Design review of a minibinder against a DUF4124 domain-containing protein

The target was a DUF4124 domain-containing protein from Muribaculaceae, with this sequence: MKTGKSHLLPLILGLLICLSCERSGYYNDDQRKRLDLLTATRWTEQSTDSHDPENPIECRQSWSFDKKGKASVTYKWTDKDGNTTYNETQYYDWTFTTENFAVIYLYSATHGDLFWLIEKLTADELRVKAAVMDPVLNPTIPQRRIVLQATMR

Its site combined a leucine-rich helix near the N-terminus with a surface of strands and loops bearing several aromatic side chains. The starting binder had 94 residues and two helices: SSLYYEVKDFKMKSAAYIAIIAILLYLIEETEEEIKEKEEEEEKSEENKKEIKELKEELKEIKALLILALILFIRNVYRFFKKNGPILARLANQ

Here is the predicted structure of the unmutated complex.
Amino acid sequence: MKTGKSHLLPLILGLLICLSCERSGYYNDDQRKRLDLLTATRWTEQSTDSHDPENPIECRQSWSFDKKGKASVTYKWTDKDGNTTYNETQYYDWTFTTENFAVIYLYSATHGDLFWLIEKLTADELRVKAAVMDPVLNPTIPQRRIVLQATMR
Amino acid sequence: SSLYYEVKDFKMKSAAYIAIIAILLYLIEETEEEIKEKEEEEEKSEENKKEIKELKEELKEIKALLILALILFIRNVYRFFKKNGPILARLANQ
């Protein structure tokens, strides 16, 4: 006689099937917007090293993030004659560490750890404070502002 | 890519697996007690024998579900720490 248990066993099996799926939770609208903005374009910061005024160096860093948790940065230095004097691509894994997607954790076995606290993220601008430790957990950690502009992929 | 959601999902699924395992252990104990009571009855009618057979089949089903739940729970723990253990260790050592 299976009257009491006959309803429980199929329910339990159904729950086990659902739990066995590798589905993560759905992102809310704000989280999805941040993820889509971060991964839509490259992010480039450009500056000029003028310590030798006769030989200024244009220094560029260009970041890319994909939705699979892989990131890369390309550093390129160009002299006044247009010659590339430095060109290196470094690879990171990345993840959001807070519910509001305000902190990007970048990590690499060869290049170490970096935390970006997002101050602004629009279609045109990514403004962050970079730190070597989580700035939410360590508010006194030195932080350096980086302002990056969206560039084409 | 959100470590926050990876941890949240792991906690939720782990709690669900533990609850299911506890329920299945309870059902096994109750079903075994029912079988014992029926087998200790002095009168061995055809109805009694049929009921014992049905209870033994239910017990087999409950045990199969328990084995499945244990396998899935262990798989979930293994997968989570294989994927996220190094990240969590790096964060903990800051």
């Amino acid at each position: 006689m299976k009257t009491g248990k006959s309803h429980l066993l199929p329910l339990i099996l159904g729950l086990l099937i659902c739990l066995s799926c590798e589905r993560s939770g759905y992102y809310n609208d704000d989280q999805r917007k941040r993820l889509d903005l971060l991964t839509a374009t490259r992010w480039t910061e450009q500056s000029t090293d003028s310590h030798d005024p006769e030989n200024p160096i244009e220094c560029r860093q260009s970041w890319s993030f994909d939705k699979k948790g892989k990131a890369s940065v390309t550093y390129k230095w160009t002299d006044k004659d247009g010659n590339t004097t430095y060109n290196e691509t470094q690879y990171y894994d990345w993840t959001f560490t807070t519910e509001n997607f305000a902190v990007i954790y970048l990590y690499s076995a060869t290049h170490g750890d970096l935390f970006w606290l997002i101050e602004k993220l629009t279609a045109d601008e990514l403004r962050v404070k970079a730190a070597v430790m989580d700035p939410v957990l360590n508010p006194t950690i030195p932080q350096r502002r980086i302002v990056l502009q969206a560039t084409m992929r | 890519s959100s470590l926050y959601y990876e941890v949240k999902d792991f906690k939720m699924k782990s709690a669900a697996y533990i609850a299911i395992i506890a329920i299945l252990l309870y059902l096994i104990e109750e079903t075994e007690e029912e079988i014992k009571e029926k087998e200790e009855e002095e009168e061995k009618s055809e109805e009694n024998k049929k009921e014992i057979k049905e209870l033994k089949e239910e017990l087999k089903e409950i045990k199969a579900l328990l084995i499945l739940a244990l396998i899935l729970f262990i798989r979930n723990v293994y997968r989570f720490f294989k994927k996220n253990g190094p990240i969590l260790a790096r964060l903990a050592n800051q």

Binder helices 1 and 2 lay along the target helix from K5 to S20. The binder's N-terminus met the target strand W94 to F96, and its C-terminal end met target Y105, Y107 and F115. All structures and outcomes here were predicted computationally, and none was tested experimentally. Each mutant was made from, and compared with, the best design so far, called the baseline. Mutations always refer to the binder.

L3→I, at the start of helix 1, was favored by the calculation and entered the baseline. Both residues made backbone hydrogen bonds to target T95 and F96 and rested against T95, but isoleucine also reached T97. Its branch close to the backbone may fit better beside these threonines, although nearby binder contacts shifted too.

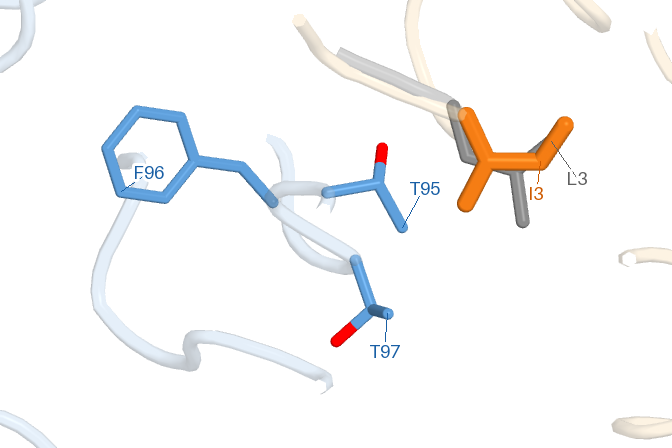
L3→I with target T95, F96 and T97, showing the old side chain in gray, the new in orange and the target residues in blue. Dashes in these pictures mark polar contacts in a single prediction; a bond that most other predictions lack is treated as absent in the text.

With A69→V/I87→L, both in helix 2, the modelled interface deteriorated sharply. Position 69 still touched target L16, and position 87 still touched T95, Y105 and Y107. Elsewhere, binder I62 and L65 lost target L9. The bulkier valine may have nudged the helices apart, but neither mutation was tried alone.

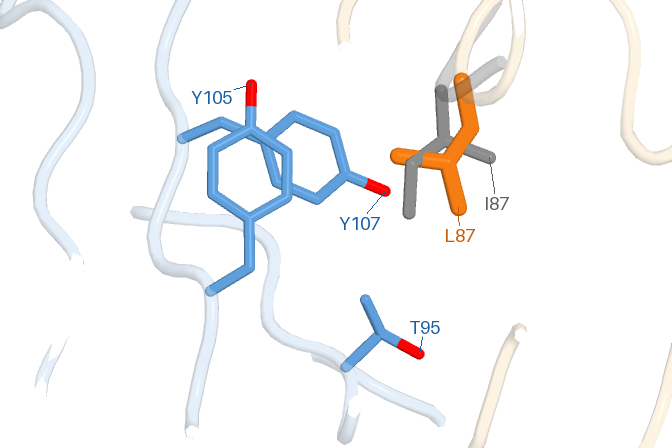
I87→L with target T95, Y105 and Y107.

I3→F/L72→E was less likely to bind, by the model. Phenylalanine kept the backbone hydrogen bonds but lost target T97. In helix 2, L72 had lain against target L16 and S20, whereas glutamate only grazed S20. Either a poorly fitting ring or a charge beside the nonpolar helix could have been responsible.

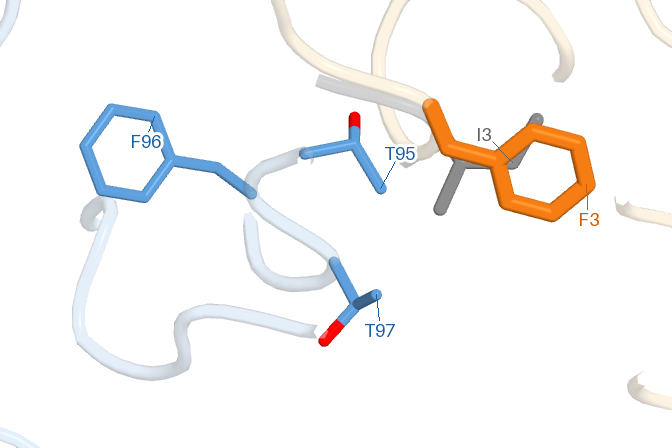
I3→F with target T95, F96 and T97.

E58→D, in helix 2, left the prediction about the same and was not kept. Glutamate had rested on target K5, while the shorter aspartate only brushed K2, K5 and L9. Close packing here appeared to count for little.

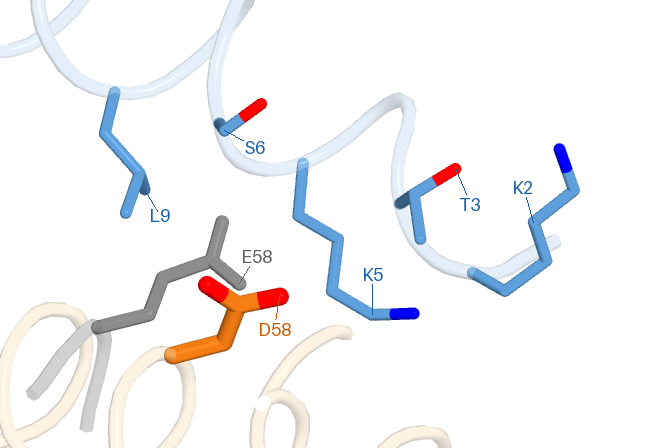
E58→D with target K2, K5 and L9.

Y4→M/I87→V was neither favored nor disfavored, so the baseline stood. Tyrosine had contacted target T98 and E99, with a hydrogen bond to E99, and methionine lay against T97 and T98 instead. The smaller valine gave up target T95 but retained the rings of Y105 and Y107.

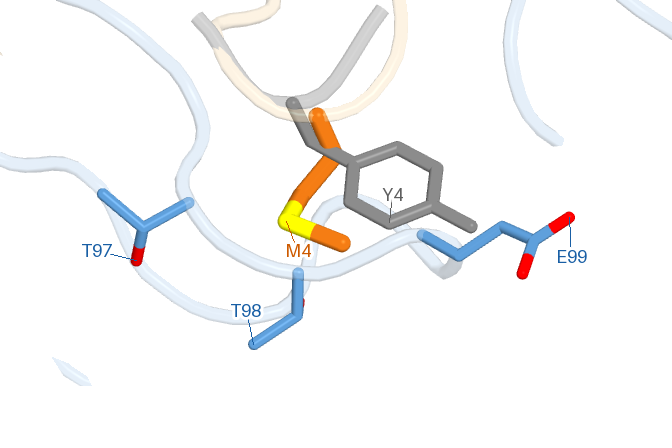
Y4→M with target T97, T98 and E99.

With Y4→H/I87→V, the modelled interface improved, and both mutations were carried forward. Histidine stayed against target T98 and E99 without tyrosine's hydrogen bond, and valine behaved as before. Only position 4 differed from the preceding mutant, so histidine was preferred to methionine. A compact polar ring may suit this polar, acidic loop.

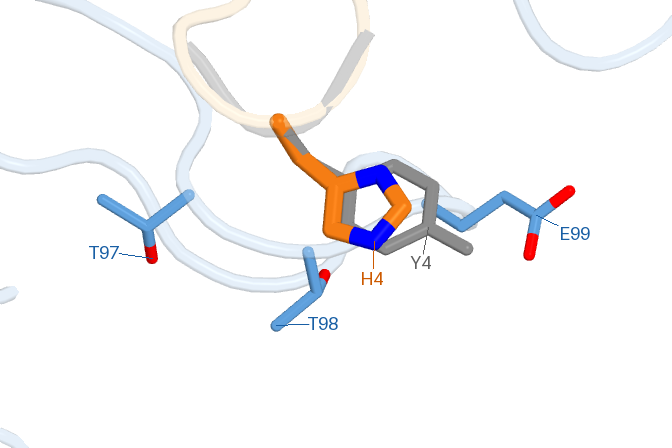
Y4→H with target T97, T98 and E99.

E61→R, in helix 2, made no appreciable difference to the calculation and was dropped. Both side chains only skimmed target L9, which suggested a position too peripheral for its charge to matter.

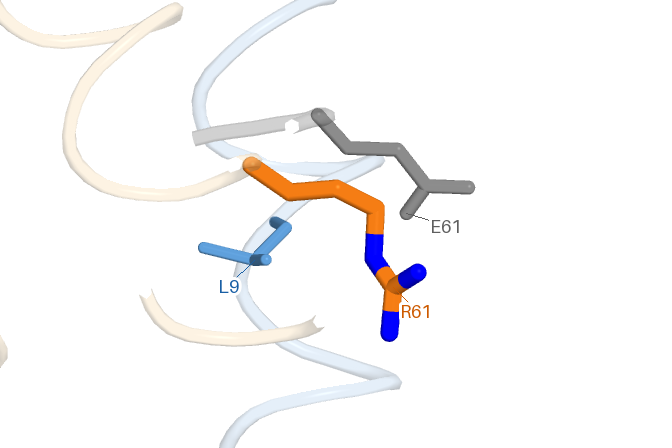
E61→R with target L9.

Y5→I/E34→M, in helix 1, was about as likely to bind as the baseline, by the model, and was not adopted. Isoleucine kept tyrosine's contact with target Y27 and added F101. Methionine traded a salt bridge to target K5 for contact with T3. Binder E30 took up a bridge to that lysine, perhaps compensating.

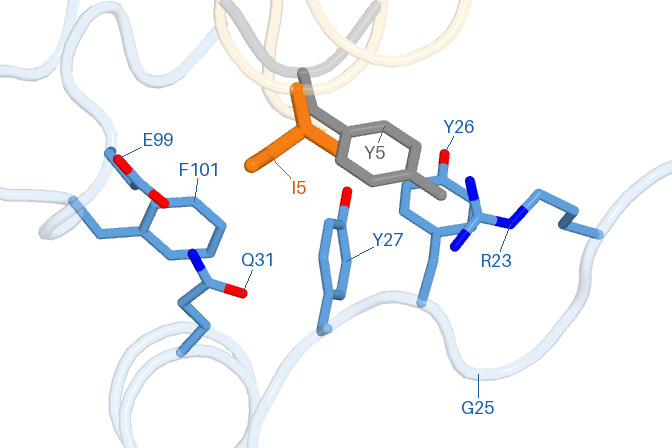
Y5→I with target residues including Y27 and F101.

The calculation strongly disfavored Y17→G/L24→E, also in helix 1. Tyrosine had covered target L16 and L19 and hydrogen-bonded to the L19 backbone, while glycine scarcely reached L19. Position 24 still met target I12, but now with a charged side chain. Lost nonpolar cover, glycine's tendency to loosen helices and the misplaced charge were all plausible causes.

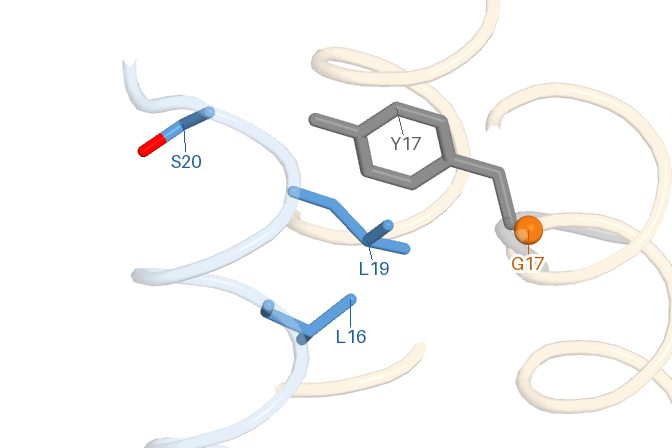
Y17→G with target L16, L19 and S20.

E54→D, in helix 2, had little effect on the prediction and was set aside. Glutamate had made only glancing contact with target K2, and aspartate had no stable partner, so there was probably little to lose.

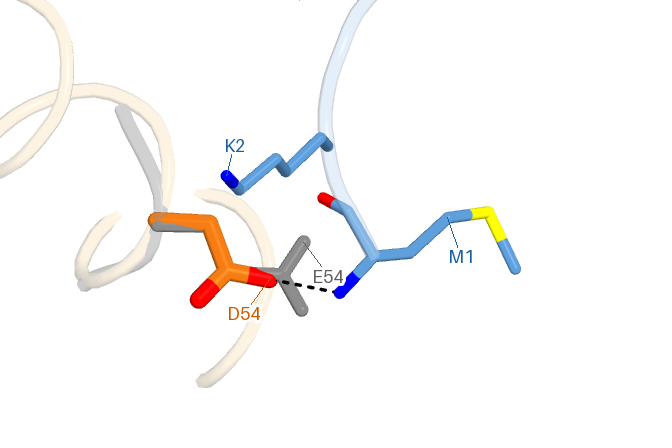
E54→D with target M1 and K2.

After I23→Y, in helix 1, the modelled interface was no better or worse, and isoleucine stayed. It had hardly reached target I12, whereas tyrosine settled against both L8 and I12. The contacts did not explain why this extra packing brought no gain.

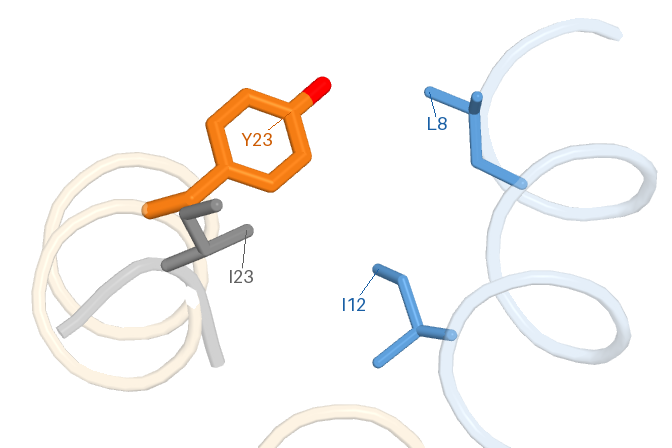
I23→Y with target L8 and I12.

E30→L/L91→A was much less likely to bind, by the model. Position 30, in helix 1, lost only a faint contact with target K5. Near the end of helix 2, L91 had nestled against target Y105 and F115, and alanine reached neither. Uncovering those rings seemed the likelier cause, though it was not tested separately.

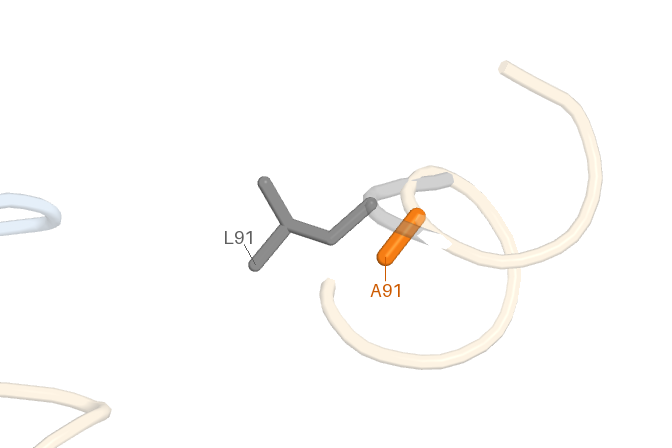
L91→A, with the old binder laid onto the new pose.

The calculation was largely indifferent to E30→A/L72→Q, which was not retained. Alanine had no lasting target contact, and glutamine only grazed target L16 and S20, where leucine had packed. Losing that packing was therefore tolerable here. The earlier setback with I3→F/L72→E more probably reflected the charge or the phenylalanine.

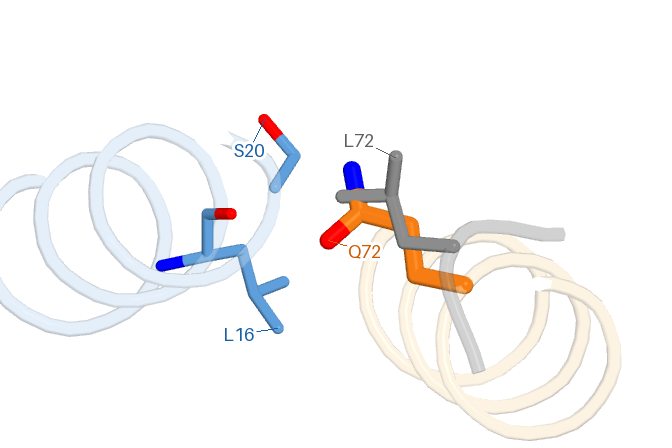
L72→Q with target L16 and S20.

S1→N/E30→D was favored by the calculation and became the baseline. At the N-terminus, asparagine preserved serine's hydrogen bonds to target W94, T95 and F96, added packing against G69 and T95, and bonded through its backbone to Y27. Aspartate formed a salt bridge with target K5, which glutamate had only brushed. Either end of the interface could have supplied the gain.

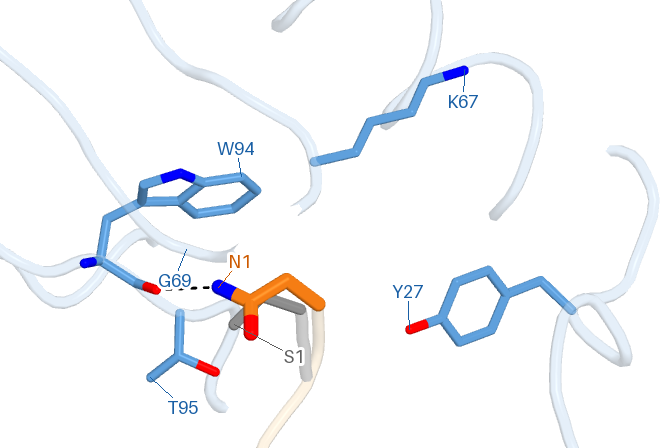
S1→N with target Y27, G69, W94 and T95.

T31→Q/E34→Q, in helix 1, came out level with the baseline in the model and was not kept. Position 34 lost its salt bridge to target K5, while position 31 went from a marginal contact to a hydrogen bond with that lysine. The changes may have offset each other.

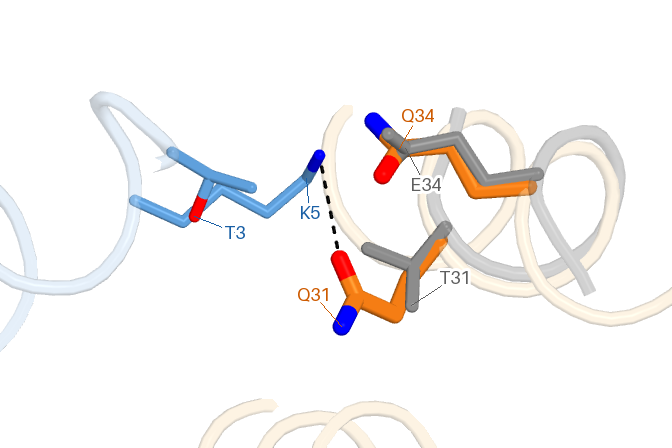
T31→Q/E34→Q with target T3 and K5.

With D9→E/V87→F, the modelled interface deteriorated greatly. Position 9, in helix 1, remained at the fringe near target R23. Phenylalanine kept valine's contacts with target Y105 and Y107 and spread onto D93, W94 and T95, while binder S2, H4 and K8 each lost an interaction. The large ring may have crowded the strand that held the binder's N-terminus.

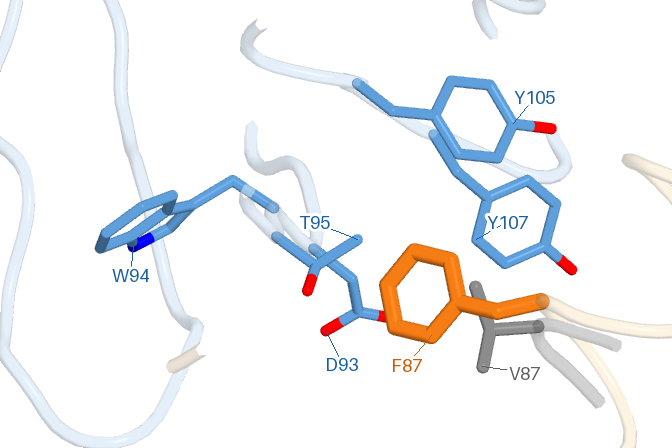
V87→F with target D93, W94, T95, Y105 and Y107.

D9→G/Y17→V was disfavored by the calculation. Glycine lost aspartate's slight contact with target R23, and valine held target L19 but no longer reached L16. As with Y17→G, shrinking this side chain may have exposed the target's leucines, although a glycine within helix 1 could also have contributed.

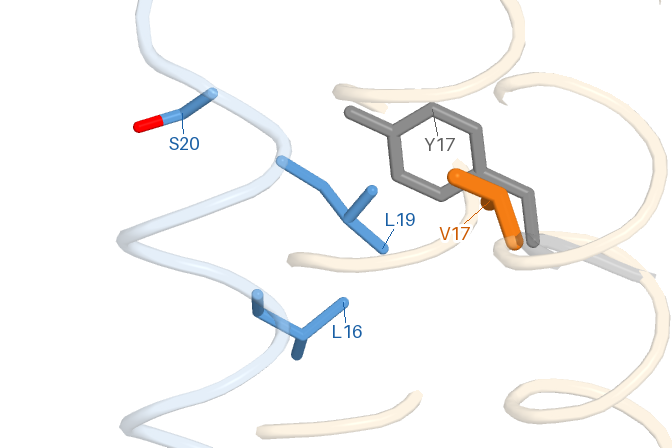
Y17→V with target L16, L19 and S20.

S2→I/H4→R made binding far less likely, by the model. Isoleucine stayed on target F101 but replaced a backbone hydrogen bond to Y27 with packing. Arginine kept target T97 and T98 yet lost E99, despite their opposite charges. Binder N1 also lost its packing against target G69, W94 and T95, suggesting that one or both larger residues had unseated the terminus.

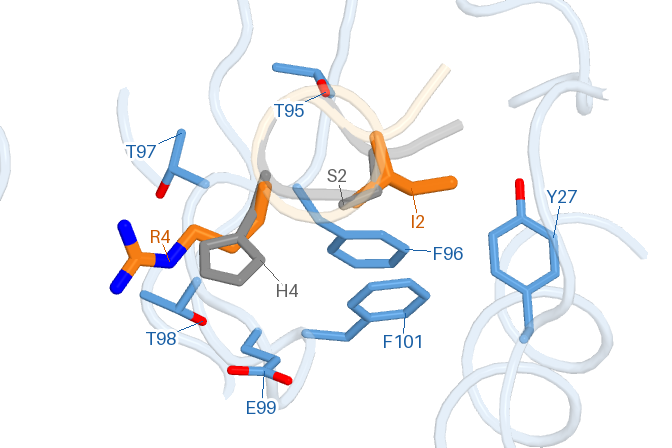
S2→I/H4→R with target Y27, T97, T98, E99 and F101.

The best design was the baseline reached with S1→N/E30→D. It carried S1→N/L3→I/Y4→H/E30→D/I87→V, was strongly favored over the start, and had a confidently predicted interface. Its sequence was: NSIHYEVKDFKMKSAAYIAIIAILLYLIEDTEEEIKEKEEEEEKSEENKKEIKELKEELKEIKALLILALILFIRNVYRFFKKNGPVLARLANQ

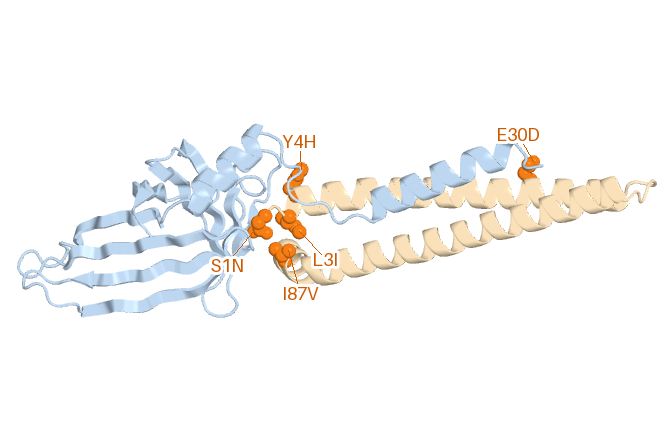
The final complex, with the target in pale blue, the binder in pale orange and the side chains that differ from the start as orange spheres.

Overall, the predictions favored a closely fitted binder N-terminus, hydrogen-bonded along target W94 to F96. The best combination was N1, S2, I3 and H4. Only isoleucine at 3 was shown to help as a single mutation, while histidine at 4 outperformed methionine. Pairs containing I2, F3 or R4 were disfavored.

Along the target helix, the predictions favored a large aromatic residue at binder position 17 within a nonpolar face that included I20, L24, L65 and a small A69. Mutants that shrank 17, enlarged 69 or put glutamate at 24 or 72 fared worse, always alongside a second mutation, whereas glutamine at 72 was tolerated. Binder D30 and E34 paired with target K5, but most changes around that end made little difference.

At target Y105, Y107 and F115, the predictions favored a compact, beta-branched residue at binder position 87, valine or isoleucine, together with leucine at 91. The paired mutants argued for avoiding leucine or phenylalanine at 87 and alanine at 91, and for not adding bulk merely to touch more of the target.